# Reading an antibody interface on the endoribonuclease MazF

The surface of MazF covered by this antibody Fv consisted mostly of loops, rich in lysine, arginine and small polar residues. Beside them, short stretches of strand offered methionine and valine side chains for hydrophobic contact. MazF itself is a bacterial toxin that cleaves RNA.

Target sequence: MVKQFDIIMIDLDTTRGEEKQKYQPYVIISNNFVNQGSPFVWTLPITNRTKRFPSDIVVKTKRNSITGIIDSLQIKSLDIKARNNKVVDELDESIQSDVINTIIAHSKMI

Starting Fv: VH: QVQLVQSGAEVKKPGASVKVSCKASGYTFKYFTMNWMRQAPGQGLEWMGWIDPSDGETKYADKFQGRVTFTLDTSISTAYMELSRLRSDDTAVYYCARGLNYDGILGYWGQGTLVTVSS VL: DVVMTQSPLSLPVTLGQPASISCRSSQSILDKDGDDDLHWYLQKPGQSPQLLIYKVSNRFSGVPDRFSGSGSGTDFTLKISRVEAEDVGVYYCMQSLKVPYTFGQGTKLEIK

The predicted pose of the binder on its target:
Amino acid sequence: MVKQFDIIMIDLDTTRGEEKQKYQPYVIISNNFVNQGSPFVWTLPITNRTKRFPSDIVVKTKRNSITGIIDSLQIKSLDIKARNNKVVDELDESIQSDVINTIIAHSKMI
Amino acid sequence: QVQLVQSGAEVKKPGASVKVSCKASGYTFKYFTMNWMRQAPGQGLEWMGWIDPSDGETKYADKFQGRVTFTLDTSISTAYMELSRLRSDDTAVYYCARGLNYDGILGYWGQGTLVTVSS
Amino acid sequence: DVVMTQSPLSLPVTLGQPASISCRSSQSILDKDGDDDLHWYLQKPGQSPQLLIYKVSNRFSGVPDRFSGSGSGTDFTLKISRVEAEDVGVYYCMQSLKVPYTFGQGTKLEIK
Repeated sequence: MVKQFDIIMIDLDTTRGEEKQKYQPYVIISNNFVNQGSPFVWTLPITNRTKRFPSDIVVKTKRNSITGIIDSLQIKSLDIKARNNKVVDELDESIQSDVINTIIAHSKMI
Repeated sequence: QVQLVQSGAEVKKPGASVKVSCKASGYTFKYFTMNWMRQAPGQGLEWMGWIDPSDGETKYADKFQGRVTFTLDTSISTAYMELSRLRSDDTAVYYCARGLNYDGILGYWGQGTLVTVSS
Repeated sequence: DVVMTQSPLSLPVTLGQPASISCRSSQSILDKDGDDDLHWYLQKPGQSPQLLIYKVSNRFSGVPDRFSGSGSGTDFTLKISRVEAEDVGVYYCMQSLKVPYTFGQGTKLEIK
């Protein structure tokens, strides 16, 4: 079972010419009640693109094995039982609130 | 901590082969492409190619195509580079390096392995 | 192949003074995300290369803020605001958009 703030590698069947992006990192943002009760989890992708938007969050992980930015505009609901995936790291506690607050800020009534 | 530890220095004769190992730790080996570079004494860096441990796909620089083979032992998180039909101008320090995630931005380097080819 | 051309190849600098290194690519290295795939490495004497800056301007973890990168198109620059003794070594630019990945010739930075 995956947990909130796990970083998973998922193959979304994306192909690139000379660059290899078969497996890509995603952070789990759905809480553990959702994760236990559903095969679907909510995720944000992690990429090495340059930070451009205020909602981009520089990633920090507990094992220091994943780098880049969390793209908070690209939320995905993924059925992790239907896809090859593995937990490879965990989001550092120092930025966990920033990630959740950004999602809240994007979804608040205005 | 991401760490790459390479095998020790080698001395070879022309025509022989060499196999350099690169043992990875601190991350999940299968999901990160491993790159190989070399550096002849007093010279710059030269990219040799990469191997993707998730599916075994390789890319070799044309200069090395036919002489270099990248292999893996995922059970011990180790990548190998084998160079055959060695020449004196293959004398170099050989490096493995991992990308930041799954890219060619070489964030983590092994310590290097000197291969000396002399008669 | 994408040819990466550095200048100068030798850079003597007085301790505490700024330094600047140029790198030019023979063609565009702009990726699909809108980033130039241009990276800078430092190889200190007797050591492996180490990543300083990736995608033009992003400092890698642990790299001091006196290092900065800039540029676009085919012209890129690495700057050191105040050179320290530990900055001695050979600096390489590198592109990772097109196979084969290619390095510049290197710039040897020395304290004079």

All structures and binding outcomes here were predicted by a model, and none was measured. Numbering is sequential along each chain. Antibody residues carry VH or VL, and residues without a prefix belong to MazF.

In the starting complex, CDR-H1 lay against M9, Y23, K86 and V88, while acidic residues of CDR-H2 paired with K20 and K22. CDR-H3 reached N48 and T67, and CDR-L1 and CDR-L2 followed the loop from N48 to R52. Each design was made from, and compared with, the best one so far, called the baseline.

## 1. VH T28I + VH Y102F + VL D35E

VH T28 rested on K86 and V88, and VH Y102 grazed K20, Q21 and Y23. VL D35 lay against R49 and T50, hydrogen-bonded to the backbone and side chain of T50, and formed a salt bridge with R52.

This design was expected to be a much weaker binder than the starting Fv, and it could not be placed reliably on MazF. Glutamate keeps the charge but adds a methylene, which may have pushed the carboxylate out of register with T50. Either VH replacement could also have contributed.

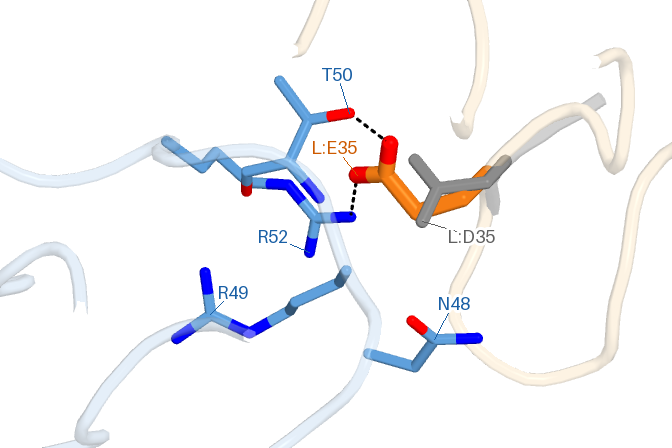
VL D35E beside N48, R49, T50 and R52, with the old side chain in gray, the new one in orange and target residues in blue. Here and below, any dashes link polar atoms that lie close in one sampled model; some don't hold up in repeat predictions, and the text doesn't count them.

## 2. VL D35Q

Here the CDR-L1 aspartate that linked T50 and R52 was changed alone, to glutamine. Much weaker binding was expected, and the new contacts were too uncertain to read. Glutamine can still hydrogen-bond, but it is longer and neutral, so the site probably depended on the aspartate's charge, its short reach, or both.

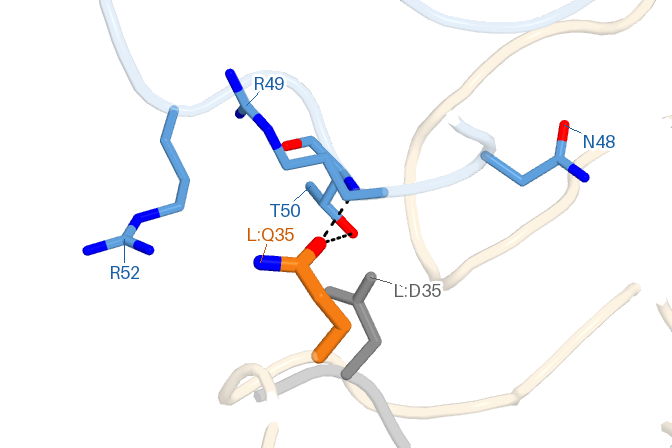
VL D35Q with N48, R49, T50 and R52 of MazF.

## 3. VH Y31I + VH Y102I + VL K55N

VH Y31 spread across M9, Y23, K86 and V88. VH Y102 made only glancing contact around Q21, and VL K55 leaned on N48.

The combination was expected to be a far weaker binder than the baseline, with no dependable binding geometry. A branched isoleucine may have covered the hydrophobic patch less well than the broad ring of VH Y31, although that replacement was never tested alone.

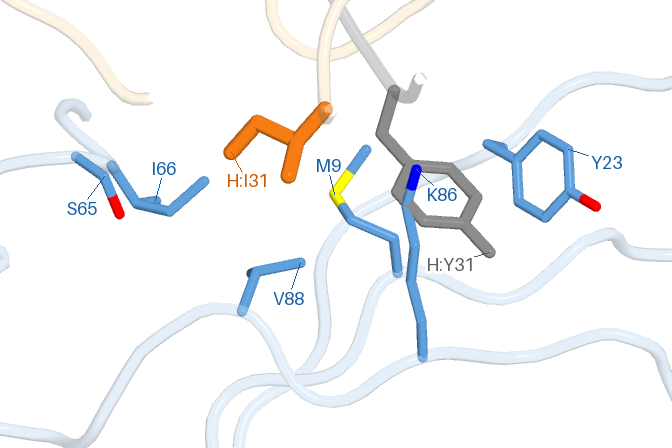
VH Y31I among target residues including M9, Y23, K86 and V88.

## 4. VH N101D + VL K32N + VL N58H

VH N101 hydrogen-bonded to N48 and to the backbone of T67, and VL N58 did the same with T50. VL K32 had no consistent partner on the target.

The expectation was again a much weaker binder, and the complex was poorly defined. Aspartate lacks the amide donor of asparagine and could have been repelled by a backbone carbonyl, but its effect could not be separated from those of the VL replacements.

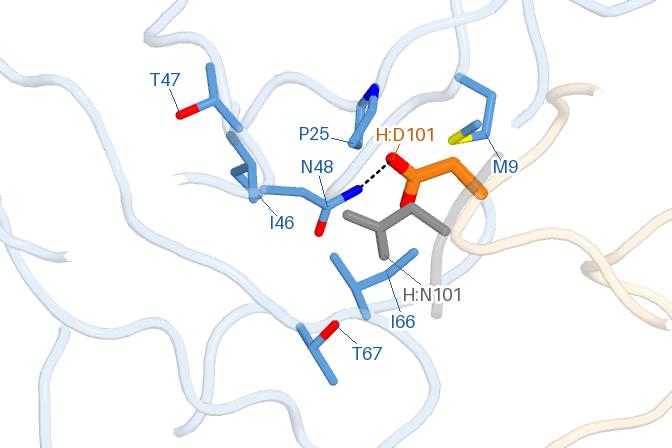
VH N101D and its target surroundings, including P25, N48 and T67.

## 5. VH Y102F

This replacement removed only the hydroxyl from the CDR-H3 tyrosine that skimmed K20, Q21 and Y23. The design was expected to be a weaker binder, and no trustworthy placement emerged. Such faint starting contacts did not explain the loss; perhaps the hydroxyl helped to position the loop or suited its polar surroundings.

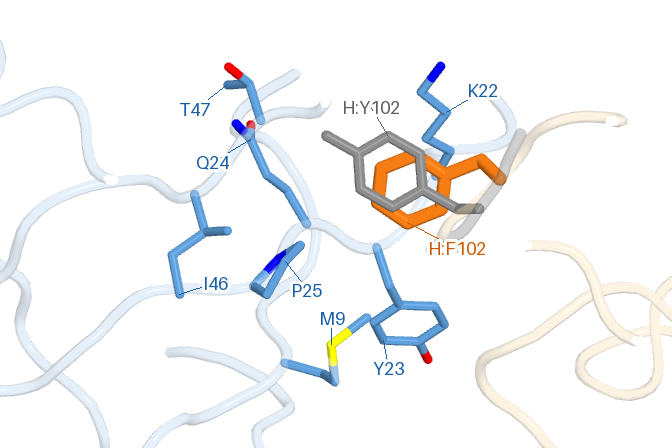
VH Y102F near the target's K22 to P25 segment, M9, I46 and T47.

## 6. VH T28I + VH S54D + VH N101T

Each VH loop received a replacement. VH T28 had sat against K86 and V88, VH S54 had touched Y23, and VH N101 had bonded to N48 and the T67 backbone.

Together they were expected to give a weaker binder, whose interface remained unresolved. A carboxylate beside the Y23 ring might have been costly to desolvate, but the loss could not be assigned to any one position.

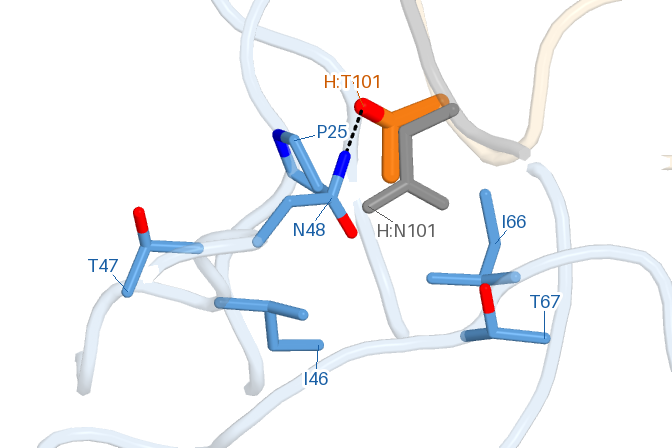
VH N101T with P25, I46, T47, N48, I66 and T67 of MazF.

## 7. VL D35P + VL F60L + VL S96G

VL D35 engaged R49, T50 and R52, whereas VL F60 only brushed T67 and VL S96 scarcely reached E19.

A much weaker binder was expected, and the model found no convincing arrangement for it. Proline cannot supply the aspartate's salt bridge or side-chain hydrogen bonds, a plausible cause given design 2. Proline and glycine may also have altered the shapes of their loops.

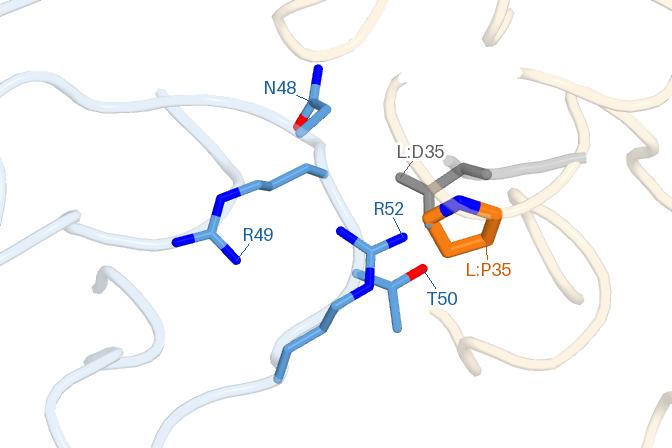
VL D35P laid onto the baseline's pose, beside N48, R49, T50 and R52.

## 8. VH Y27V + VH S54R + VL G34S

VH Y27 lay at the fringe of R63 and S65, VH S54 met Y23, and VL G34 hydrogen-bonded to R52 through its backbone.

This design was expected to bind much more weakly, and its contacts could not be established. Arginine would have brought bulk and positive charge close to K20 and K22, and serine may have strained a turn suited to glycine. Neither explanation was tested separately.

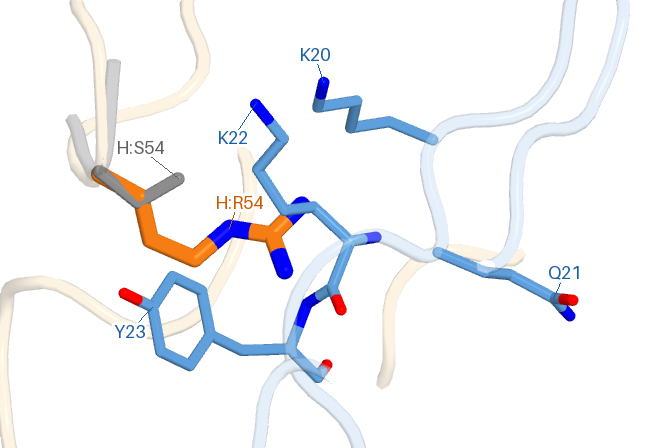
VH S54R superimposed on the baseline's pose, with K20, Q21, K22 and Y23.

## 9. VL D33L

VL D33, in CDR-L1, used its backbone to hydrogen-bond to R52. With leucine there, the Fv was expected to be a far weaker binder and had no settled orientation on MazF. Leucine retains the same backbone groups, so that bond alone did not account for the result. An acidic side chain probably suited this basic surface better than an exposed hydrophobic one.

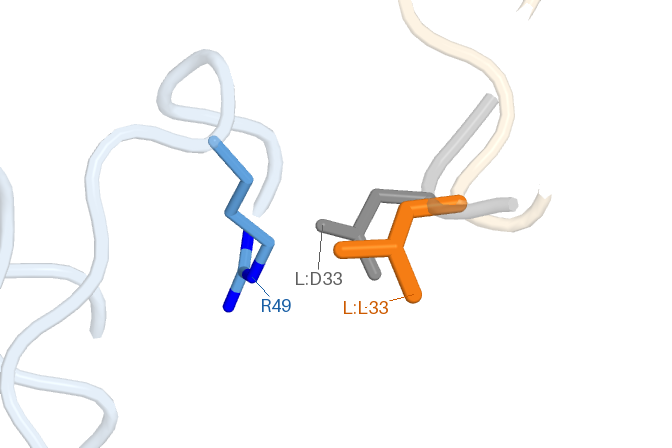
VL D33L laid onto the baseline's pose next to R49.

## 10. VH Y31Q + VH S54N + VH R98L

VH Y31 covered M9, Y23, K86 and V88, with VH S54 also against Y23. At the base of CDR-H3, VH R98 hydrogen-bonded to the S65 backbone.

Binding was expected to be much weaker, so the starting Fv remained the baseline. No reliable complex was obtained. Loss of the aromatic ring and loss of the arginine's hydrogen-bond donors were both plausible causes.

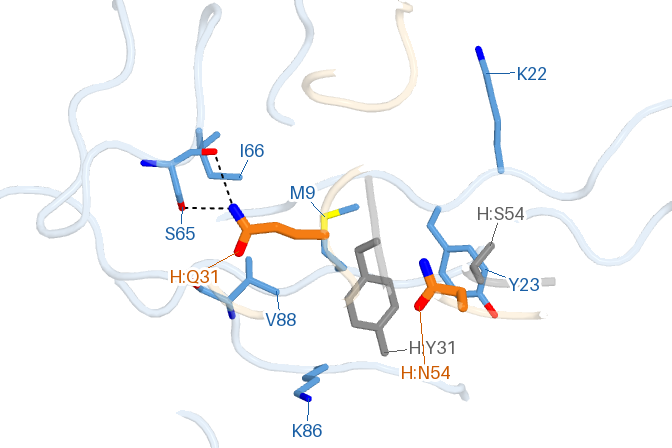
VH Y31Q + VH S54N with target residues including M9, Y23, K86 and V88.

## 11. VH D103S

VH D103, in CDR-H3, made a hydrogen bond to N48. The serine design was expected to be a stronger binder and became the baseline.

The serine itself only grazed K20. The gains appeared at VH N101, which now rested on P25 and bonded to N48 through its backbone. Removing the carboxylate may have let the loop settle more closely, perhaps also easing repulsion from E19.

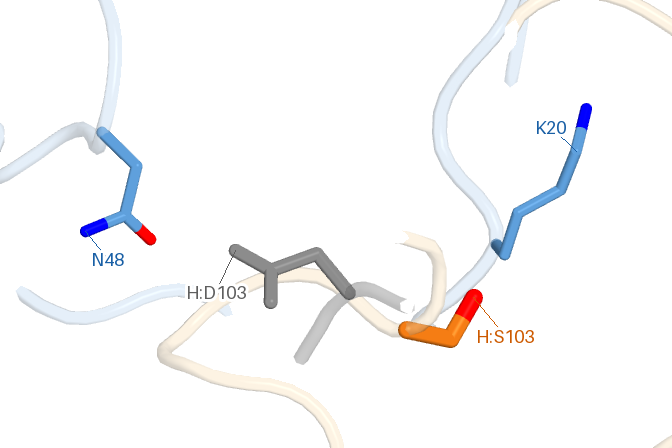
VH D103S with K20 and N48 of MazF.

## 12. VH N101T + VH S103I + VL D33E

In the new baseline, VH N101 contacted P25, N48 and the T67 backbone, while VH S103 hardly reached K20. VL D33 lay against R49 and kept its backbone bond to R52.

This design was expected to be a much stronger binder, and all three replacements were carried forward as the baseline.

VH T101 nestled against P25, T47 and N48. Its backbone hydrogen-bonded to Q24, N48 and the Q21 backbone, and its hydroxyl engaged both the backbone and side chain of N48. VH I103 lay along E19, K20 and Q21, pairing backbone to backbone with E19. VL E33 retained the R52 bond and formed a salt bridge with K20. Nearby, VH T33 and the VH L100 backbone gained bonds to Q21, and VH Y102 closed onto K20.

CDR-H3 thus seemed to tie the target's E19 and N48 loops together, possibly helped by β-branched residues that restrict the backbone. No single replacement could take the credit. VH N101T had also appeared in design 6, so its value either depended on its neighbors or had been masked there.

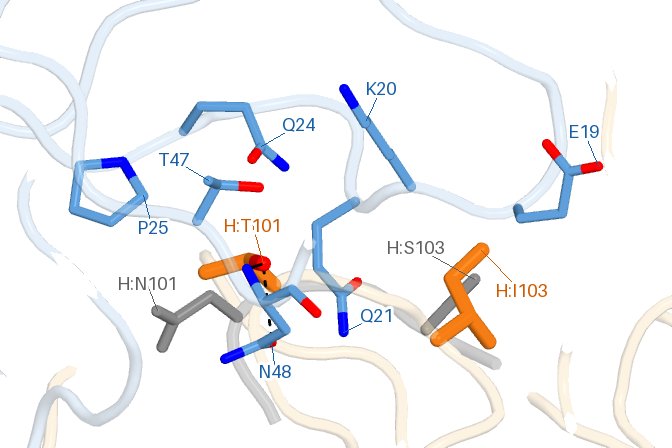
VH N101T + VH S103I with E19, K20, Q21, Q24, P25, T47 and N48.

## 13. VH T33N + VH L100H + VL Y54L

VH T33 and the backbone of VH L100 both hydrogen-bonded to Q21. VH L100 also pressed against N48, as did the framework residue VL Y54.

Relative to the baseline, a much weaker binder was expected, and its position on MazF was uncertain. The replacements may have disturbed the close fit around Q21 and N48, though their individual shares were unknown.

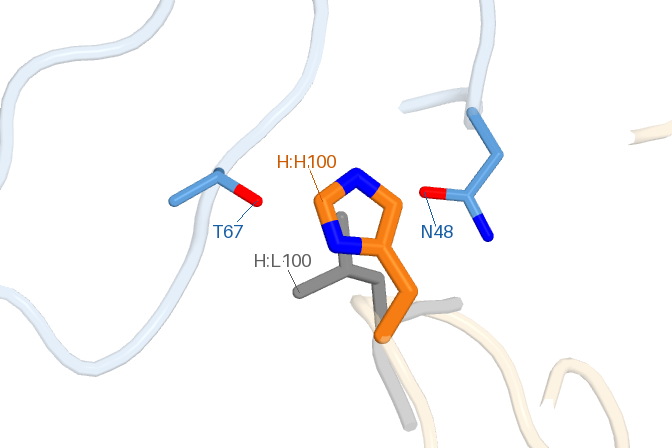
VH L100H beside N48 and T67 of MazF.

## 14. VH Y27S + VH S54L + VL K55H

VH Y27 lightly touched R63 and S65, VH S54 adjoined Y23, and VL K55 ran alongside N48 and R49.

The design was expected to be a far weaker binder and was not kept. It yielded no interpretable interface. Histidine may have fitted the N48 loop less well than flexible lysine, or leucine may have crowded Y23; losing VH Y27 could also have loosened CDR-H1.

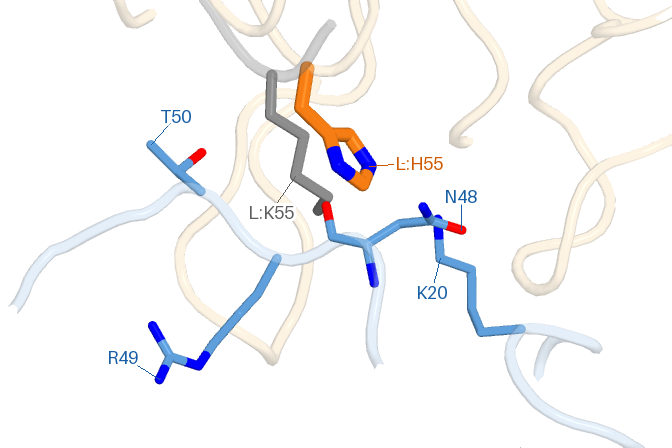
VL K55H with K20, N48, R49 and T50 of MazF.

## The resulting Fv

Design 12 was the best overall, differing from the start by VH N101T + VH D103I + VL D33E. It was expected to be a much stronger binder than the starting Fv, although its interface was predicted with only moderate confidence. The original CDR-H2 salt bridges no longer appeared, and K20 instead met CDR-H3 and VL E33.

Final Fv: VH: QVQLVQSGAEVKKPGASVKVSCKASGYTFKYFTMNWMRQAPGQGLEWMGWIDPSDGETKYADKFQGRVTFTLDTSISTAYMELSRLRSDDTAVYYCARGLTYIGILGYWGQGTLVTVSS VL: DVVMTQSPLSLPVTLGQPASISCRSSQSILDKEGDDDLHWYLQKPGQSPQLLIYKVSNRFSGVPDRFSGSGSGTDFTLKISRVEAEDVGVYYCMQSLKVPYTFGQGTKLEIK

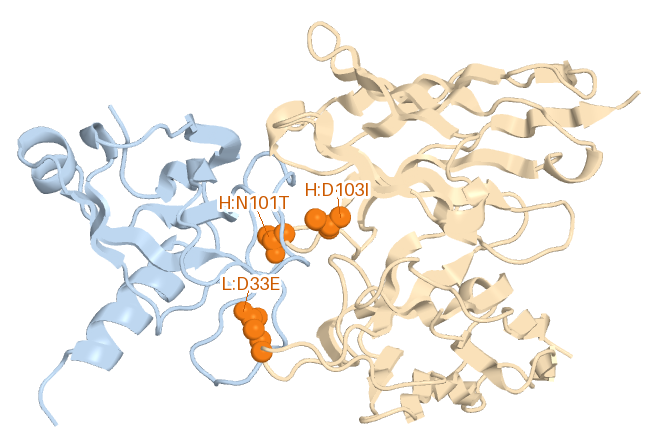
The whole final complex, with MazF in pale blue, the Fv in pale orange and side chains that differ from the start as orange spheres.

## What MazF wanted from a binder

The predictions favored a CDR-H3 that bridged the E19 to Q21 segment and N48 through backbone hydrogen bonds and close packing. That meant an uncharged residue at VH 103, with the best result from isoleucine there combined with VH T101 and VL E33. Tyrosine was preferred to phenylalanine at VH 102 in the starting Fv.

In CDR-L1, they favored acidic side chains facing the basic surface: a short aspartate at VL 35 for T50 and R52, and a carboxylate at VL 33. The best design also kept aromatic VH Y31 on the hydrophobic patch, small VH S54 beside Y23, VH T33 on Q21, and VH L100, VL Y54 and VL K55 around N48. Support for these was less direct, since they were only replaced in combinations.

The clearest things to avoid, by these predictions, were removing the charge at VL 33 or VL 35 and dropping the hydroxyl at VH 102.